Antibody Fv variants against a Pseudonocardiaceae ATPase domain protein

The target is a histidine kinase/HSP90-like ATPase domain-containing protein from Pseudonocardiaceae.

Target sequence: MDRADVELTLAARPAHLSTVRAVAKAIARPLPGLAVDLVIAVDEACGTLIARARRHALLVCRFVRDGDSVRFRAQVRSSAVTVPDHRSLYWRVVSSVTDTVATWVDGDGLLHVELRCRA

Starting Fv, with VH and VL each numbered sequentially: VH: EVQLVQSGAEVKKPGESLKISCKGSGYTFDSFFIGWVRQMPGKGLEWMGMIYPVWLDTRYSPSFQGQVTISADKSITTAYLQWSSLKASDTAMYYCARVDMNLNSTEPAPWGQGTLVTVSS VL: DIVMTQTPLSSPVTLGQPASISCRSSQSLVNIIGFNMLSWLQQRPGQPPRLLIYKASNRDSGVPDRFSGSGAGTDFTLKISRVEAEDVGVYYCMQVLVAPGTFGGGTKVEIK

The predicted pose of the binder on its target:
Amino acid sequence: MDRADVELTLAARPAHLSTVRAVAKAIARPLPGLAVDLVIAVDEACGTLIARARRHALLVCRFVRDGDSVRFRAQVRSSAVTVPDHRSLYWRVVSSVTDTVATWVDGDGLLHVELRCRA
Amino acid sequence: EVQLVQSGAEVKKPGESLKISCKGSGYTFDSFFIGWVRQMPGKGLEWMGMIYPVWLDTRYSPSFQGQVTISADKSITTAYLQWSSLKASDTAMYYCARVDMNLNSTEPAPWGQGTLVTVSS
Amino acid sequence: DIVMTQTPLSSPVTLGQPASISCRSSQSLVNIIGFNMLSWLQQRPGQPPRLLIYKASNRDSGVPDRFSGSGAGTDFTLKISRVEAEDVGVYYCMQVLVAPGTFGGGTKVEIK
């Protein structure tokens, strides 16, 4: 079941971050002041997931716009269940530009990040 | 205030079906997991599974996979736990709970009041 | 699967004295952002569970400050600085790193 307005499936490689950023910018265009924060949040989230992805993993990204906010969820098959990127300066930035941020691992070994930016 | 209100107690016979509900209010229903927890008489708590309503992403604990169905209807902010054929060993208290995996949240994480299910001949 | 081990199983305590409950996980509960995804719950007799502590050390709204959580990684502790009669019940640790989660076996706190 797919509830996303936009879904991307990309190889989990840094080279594809520019595509994810471009989609984030397009989704945020109708919402003044949101684009910078969303692009920052999405970029950091996806970069972190890519660093933890198994070899040949796919990065799946989903965007939902709901009124004056955008929700973003991304997932990769992870090489480790609990690989930390704790205390990273980048995650302090994500927390500063989002009103929600969550992460979890599921029983299939998928590492998830979800966040919401609000105008 | 954030609340989870469960459907009432049930007395059933083995082989019957059952669907119990958990209605959330006072928060954005889509933004949090809702989980179901079993407590057998005199025993501890055990996770059965959980659902993330915005994506309808459902995960089950291994011992409950295939034994129950967890679902949600976001239009009425309600999660469900369902059996197709009850057994006497399903006699237990069942709780729903909002699982707050949001790292920025300061909201309460309530539990439902519980639904007692009694299955006997 | 993450296994959660609580000790002790039972903790009889004199009113006004401290109680300490230990929880150990079979693997680290640190998520990719650096939070310890460990919660503590209280279940009073005949009542549903209630969240006390989330992310190892943060008290939920309305929880008295005599409750404190500490620890990181795989080892966690819940302390009650001065046990009151209303604190009688069963306490559970719960990991929420890997969905749907896992409970410890519970620790019964009672007044002796």
């Amino acid at each position: 079941m797919d509830r996303a307005d936009v879904e991307l499936t990309l190889a989990a490689r840094p080279a594809h971050l520019s595509t994810v950023r471009a989609v984030a910018k397009a989704i945020a265009r109708p919402l003044p002041g949101l684009a910078v924060d969303l692009v920052i949040a999405v970029d950091e989230a996806c970069g972190t997931l890519i660093a933890r992805a198994r070899r040949h993993a796919l990065l799946v990204c989903r965007f939902v716009r709901d009124g004056d906010s955008v929700r973003f969820r991304a997932q990769v098959r992870s090489s480790a269940v609990t690989v930390p990127d704790h205390r990273s300066l980048y995650w302090r930035v994500v927390s500063s530009v989002t009103d929600t941020v969550a992460t979890w691992v599921d029983g299939d070994g998928l590492l998830h990040v979800e966040l919401r930016c609000r105008a | 205030e954030v609340q989870l209100v469960q459907s009432g107690a049930e007395v059933k016979k083995p082989g019957e079906s059952l669907k119990i509900s958990c209605k959330g209010s006072g928060y954005t229903f889509d933004s949090f997991f809702i989980g179901w927890v079993r407590q057998m008489p005199g025993k501890g708590l055990e996770w059965m599974g959980m659902i993330y309503p915005v994506w309808l992403d459902t995960r089950y604990s291994p011992s409950f996979q295939g034994q129950v169905t967890i679902s949600a209807d976001k239009s009425i902010t309600t999660a469900y736990l369902q059996w197709s054929s009850l057994k006497a060993s399903d006699t237990a208290m069942y709780y729903c709970a909002r699982v707050d995996m949001n790292l920025n949240s300061t909201e309460p994480a309530p539990w439902g009041q519980g639904t007692l299910v009694t299955v006997s001949s | 699967d993450i296994v959660m081990t609580q000790t002790p199983l039972s903790s009889p305590v004199t009113l006004g004295q401290p109680a300490s409950i230990s929880c150990r996980s079979s693997q680290s509960l640190v998520n990719i952002i650096g939070f310890n995804m460990l919660s503590w719950l209280q279940q009073r007799p005949g009542q549903p569970p209630r969240l006390l502590i989330y992310k190892a050390s943060n008290r939920d709204s309305g929880v008295p400050d005599r409750f404190s959580g500490s620890g990181a990684g795989t080892d966690f502790t819940l302390k009650i600085s001065r046990v009151e009669a209303e604190d009688v019940g069963v306490y559970y640790c719960m990991q929420v790193l890997v969905a749907p989660g896992t409970f410890g076996g519970g620790t019964k706190v009672e007044i002796k």

Every structure and every statement about binding here comes from computation, and none from experiment.

1. VL Ile32→Tyr scores below the starting design, which remains the incumbent. In CDR-L1, Ile32 rests against target Arg52, on a helix, and the strand residues Thr103 and Leu111. The tyrosine variant cannot be placed on the target with confidence, so its contacts are unknown. A compact aliphatic side chain may fit between helix and sheet more easily than a long ring with a polar tip.

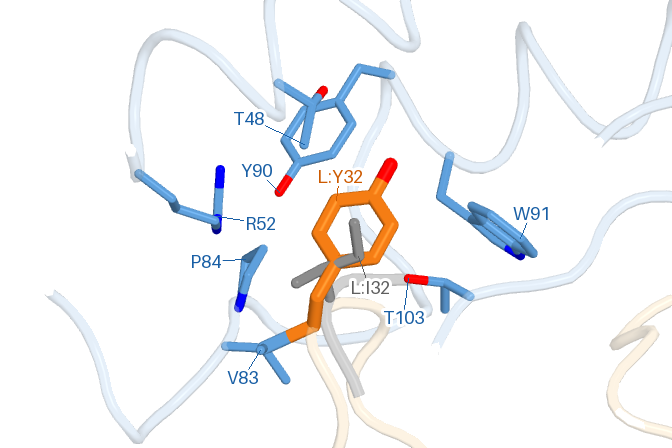
VL Ile32→Tyr, with the old side chain in gray, the new one in orange and target residues, including Arg52, Trp91 and Thr103, in blue. In every panel, a dashed line is a polar contact in that particular model; some don't hold up in repeat predictions, and the text doesn't count them.

2. VL Asn31→Tyr is predicted to be deleterious. Asn31, also in CDR-L1, lies against target Thr103. No reliable binding mode emerges with tyrosine, and one possible reason is that the much larger side chain crowds the loop where it approaches the strand. Asparagine stays.

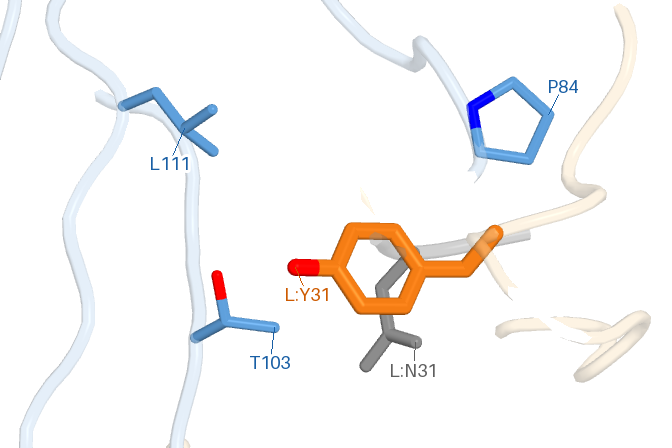
VL Asn31→Tyr, laid onto the earlier design's pose, with target Pro84, Thr103 and Leu111.

3. With VH Asn102→Asp, predicted affinity decreases. This CDR-H3 asparagine touches target Thr100 and hydrogen-bonds to the backbone of Val101, whereas the variant's position on the target is uncertain. Aspartate has almost the same shape, but its side chain cannot donate a hydrogen bond and would bring negative charge toward target Asp99. Either effect could contribute, and the mutation is dropped.

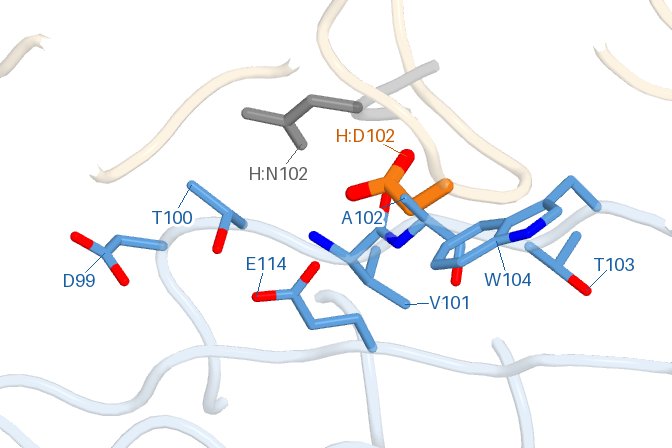
VH Asn102→Asp, superimposed on the earlier design's pose, with target residues including Asp99, Thr100 and Val101.

4. VL Ala99→Trp is expected to reduce affinity. Ala99 in CDR-L3 forms a main-chain hydrogen bond with the backbone of target Val105. The tryptophan variant yields no trustworthy complex. Such a bond needs the two backbones close together, and an indole may be too bulky to allow that. The incumbent is unchanged.

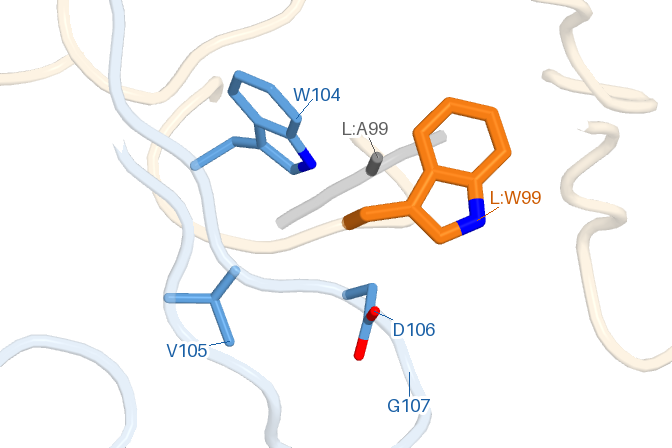
VL Ala99→Trp, overlaid on the earlier design's pose, with target Trp104, Val105, Asp106 and Gly107.

5. VH Trp55→Asp scores below the incumbent and is set aside. The CDR-H2 tryptophan spreads over target Arg3, Arg62, Val64 and Arg73. An acid might seem a natural partner for these arginines, yet the variant has no dependable docked arrangement. The patch probably rewards a broad ring that can cover valine and lie along arginine side chains, which a small carboxylate cannot do.

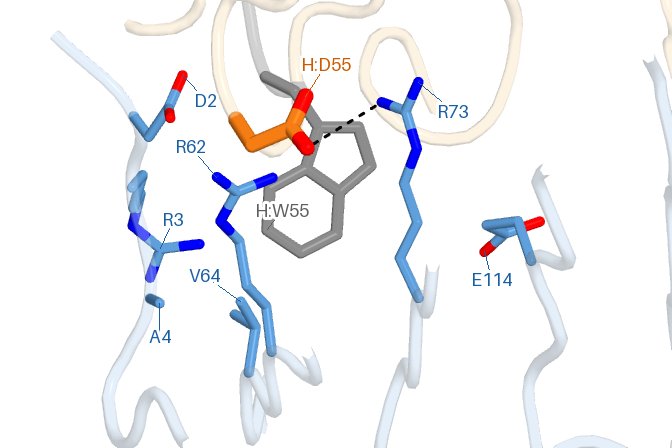
VH Trp55→Asp, with target residues including Arg3, Arg62, Val64 and Arg73.

6. VL Ala99→Ile is predicted to be beneficial, and this variant becomes the incumbent. The backbone hydrogen bond to target Val105 persists, and the side chain now reaches Trp104 and Asp106 on the same strand. Isoleucine appears large enough to add packing while still letting the backbones meet, a balance that tryptophan may have upset.

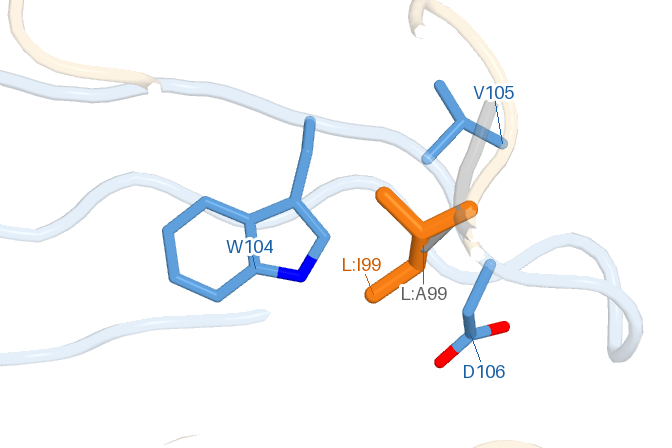
VL Ala99→Ile, with target Trp104, Val105 and Asp106.

7. Predicted affinity decreases sharply with VH Trp55→Val. In the incumbent, the indole contacts target Ala4, Arg62, Val64, Arg71 and Arg73. With valine, the model settles on no credible placement. Taken with the aspartate result, this suggests that neither negative charge nor hydrophobicity alone replaces the wide aromatic face. Tryptophan is retained.

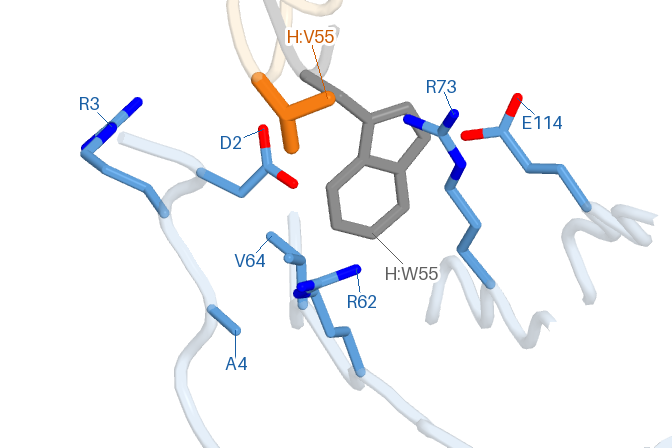
VH Trp55→Val, with target residues including Ala4, Arg62, Val64 and Arg73.

8. VL Ile33→Phe scores far above the incumbent and is carried forward alongside VL Ile99. The CDR-L1 isoleucine touches target Trp91 and Thr103. Phenylalanine keeps both and adds Tyr90 on the helix and Val101 and Val113 on the sheet. The ring seems to fill a largely hydrophobic groove that isoleucine only partly occupies. Elsewhere, VH Trp55 gains a hydrogen bond to target Glu114, so a small adjustment of the whole interface may contribute too.

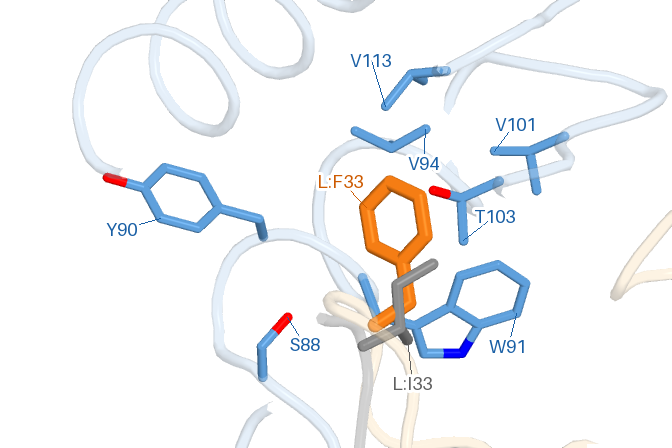
VL Ile33→Phe, with target residues including Tyr90, Trp91, Val101 and Val113.

9. VL Val30→Phe is predicted to be neutral. This CDR-L1 valine only grazes the target stretch from Val81 to Pro84, while phenylalanine makes fuller contact with Val83 and Asp85. The added packing brings no evident gain, and the contacts alone do not explain why. The incumbent keeps valine.

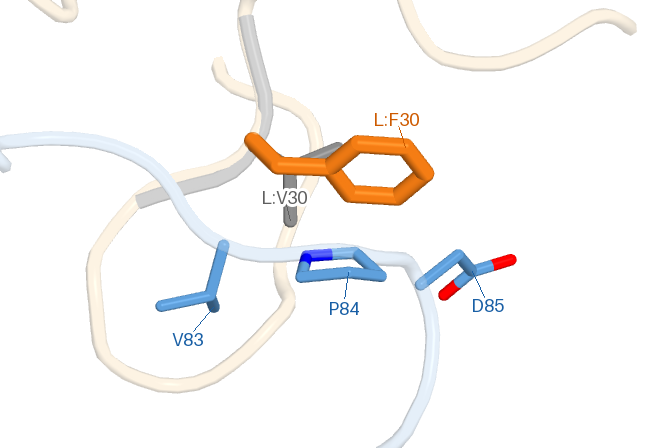
VL Val30→Phe, with target Val83, Pro84 and Asp85.

10. VH Val54→Asp is expected to reduce affinity greatly. Val54 in CDR-H2 leans on target Arg71. Aspartate instead forms a salt bridge with target Arg3, but also sits near the negative charge of Glu114. Its neighbours suffer as well: VH Tyr52 loses its packing against target Trp104, and VH Trp55 loses both its contact with target Arg71 and its hydrogen bond to Glu114. Repulsion and disturbance of the loop probably outweigh the new ion pair, and the mutation is not kept.

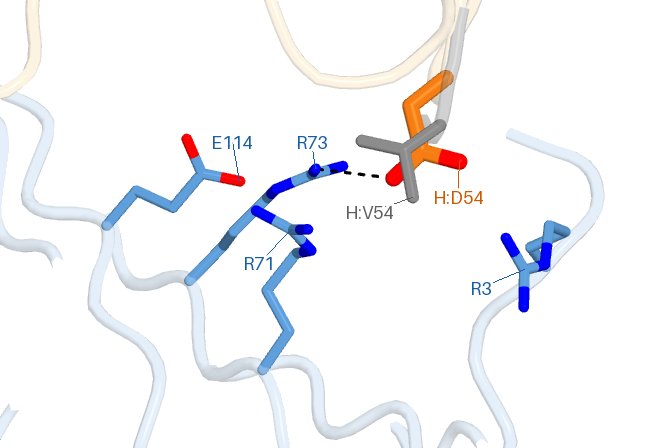
VH Val54→Asp, with target Arg3, Arg71, Arg73 and Glu114.

11. VH Phe33→Ala scores far below the incumbent. This CDR-H1 ring sits against target Trp104, which VH Tyr52 and VL Ile99 also contact. The alanine variant gives no convincing bound structure. A methyl group would presumably leave a gap beside the indole, in a cluster to which both chains contribute. Phenylalanine stays.

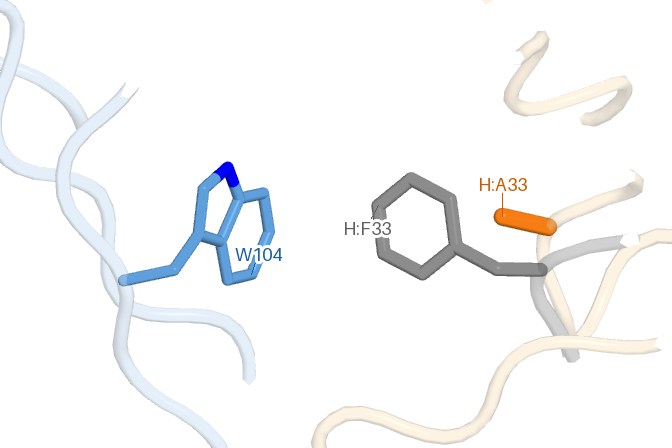
VH Phe33→Ala, with target Trp104.

12. VH Leu103→Val leaves predicted affinity about the same. The CDR-H3 leucine contacts target Trp91 and Val101, and its backbone hydrogen-bonds to that of Val101. Valine preserves both interactions with Val101 but no longer reaches Trp91, and VL Ile32 loses a contact with target Thr48. The backbone pairing may matter more here than the length of the side chain. Leucine remains in the incumbent.

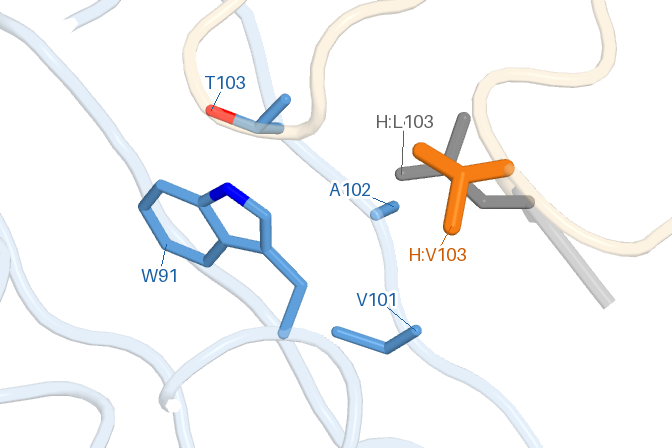
VH Leu103→Val, with target Trp91, Val101, Ala102 and Thr103.

13. VL Leu97→Met scores roughly level with the incumbent and is not adopted. Either residue in this CDR-L3 position makes a backbone hydrogen bond with target Val105, which plausibly explains why the swap matters little. The variant also shows a hydrogen bond from VH Tyr52 to target Arg71 and contact between VH Trp55 and target Phe72, with no net predicted benefit.

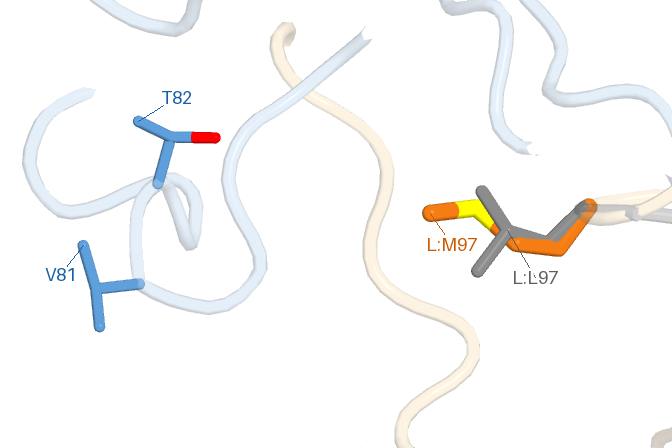
VL Leu97→Met, with target Val81 and Thr82.

14. With VH Arg59→Tyr, predicted affinity increases, and the variant becomes the incumbent. The CDR-H2 arginine lies against target Asp106 and forms a salt bridge with it, but is also close to the positively charged Arg73. Tyrosine keeps the packing against Asp106, adds packing against target Trp104, and hydrogen-bonds to both Arg73 and Trp104. VH Tyr52 also gains a hydrogen bond to target Arg71, although that bond appears in variant 13 without an improvement. The likelier explanation is that a neutral, polar ring suits this patch of mixed charge, relieving repulsion while adding contact.

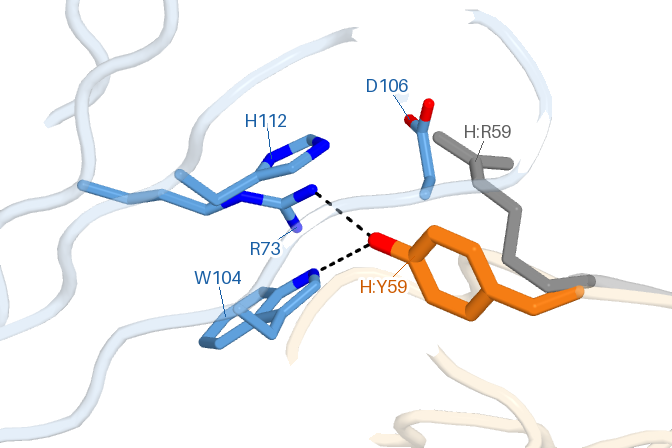
VH Arg59→Tyr, with target Arg73, Trp104, Asp106 and His112.

The best design overall combines VL Ala99→Ile, VL Ile33→Phe and VH Arg59→Tyr. It scores far above the starting Fv, and its interface is predicted with confidence.

Final sequence: VH: EVQLVQSGAEVKKPGESLKISCKGSGYTFDSFFIGWVRQMPGKGLEWMGMIYPVWLDTYYSPSFQGQVTISADKSITTAYLQWSSLKASDTAMYYCARVDMNLNSTEPAPWGQGTLVTVSS VL: DIVMTQTPLSSPVTLGQPASISCRSSQSLVNIFGFNMLSWLQQRPGQPPRLLIYKASNRDSGVPDRFSGSGAGTDFTLKISRVEAEDVGVYYCMQVLVIPGTFGGGTKVEIK

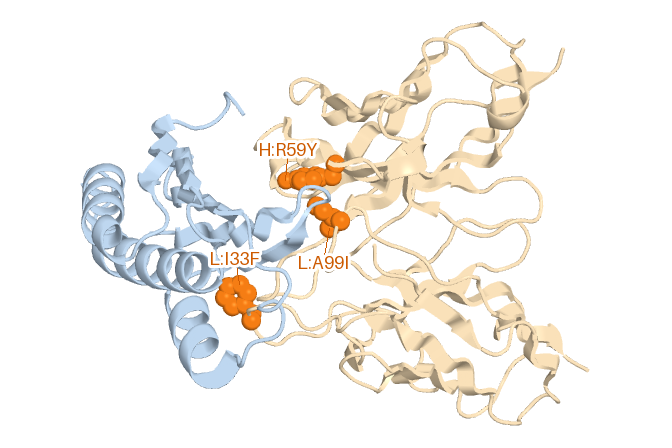
The whole final complex, with the target in pale blue, the binder in pale orange and the side chains that differ from the start as orange spheres.

Against this target, the predictions favor a binder that makes backbone hydrogen bonds along the strand from Val101 to Val105 and packs on both sides of it. VH Asn102 and Leu103 bond to target Val101, while VL Leu97 and Ile99 bond to target Val105. A neutral amide is preferred to an acid at VH 102, and a medium aliphatic side chain at VL 99 is preferred to either alanine or tryptophan. VH 103 and VL 97 tolerate the conservative replacements tried.

Aromatic rings appear to carry much of the remaining interface. The models favor phenylalanine at VL 33 for the groove beside target Tyr90 and Trp91, phenylalanine at VH 33 and tyrosine at VH 59 around target Trp104, and tryptophan at VH 55 across the arginine-rich face of the sheet.

The predictions argue against shrinking VH 33 or VH 55 and against tyrosine at VL 31 or VL 32, while a ring at VL 30 offers no evident gain. They also disfavor aspartate at VH 54 or VH 55 despite the nearby target arginines. On this surface, where acidic and basic residues lie close together, well-fitted neutral side chains are expected to serve better than the charged ones tried.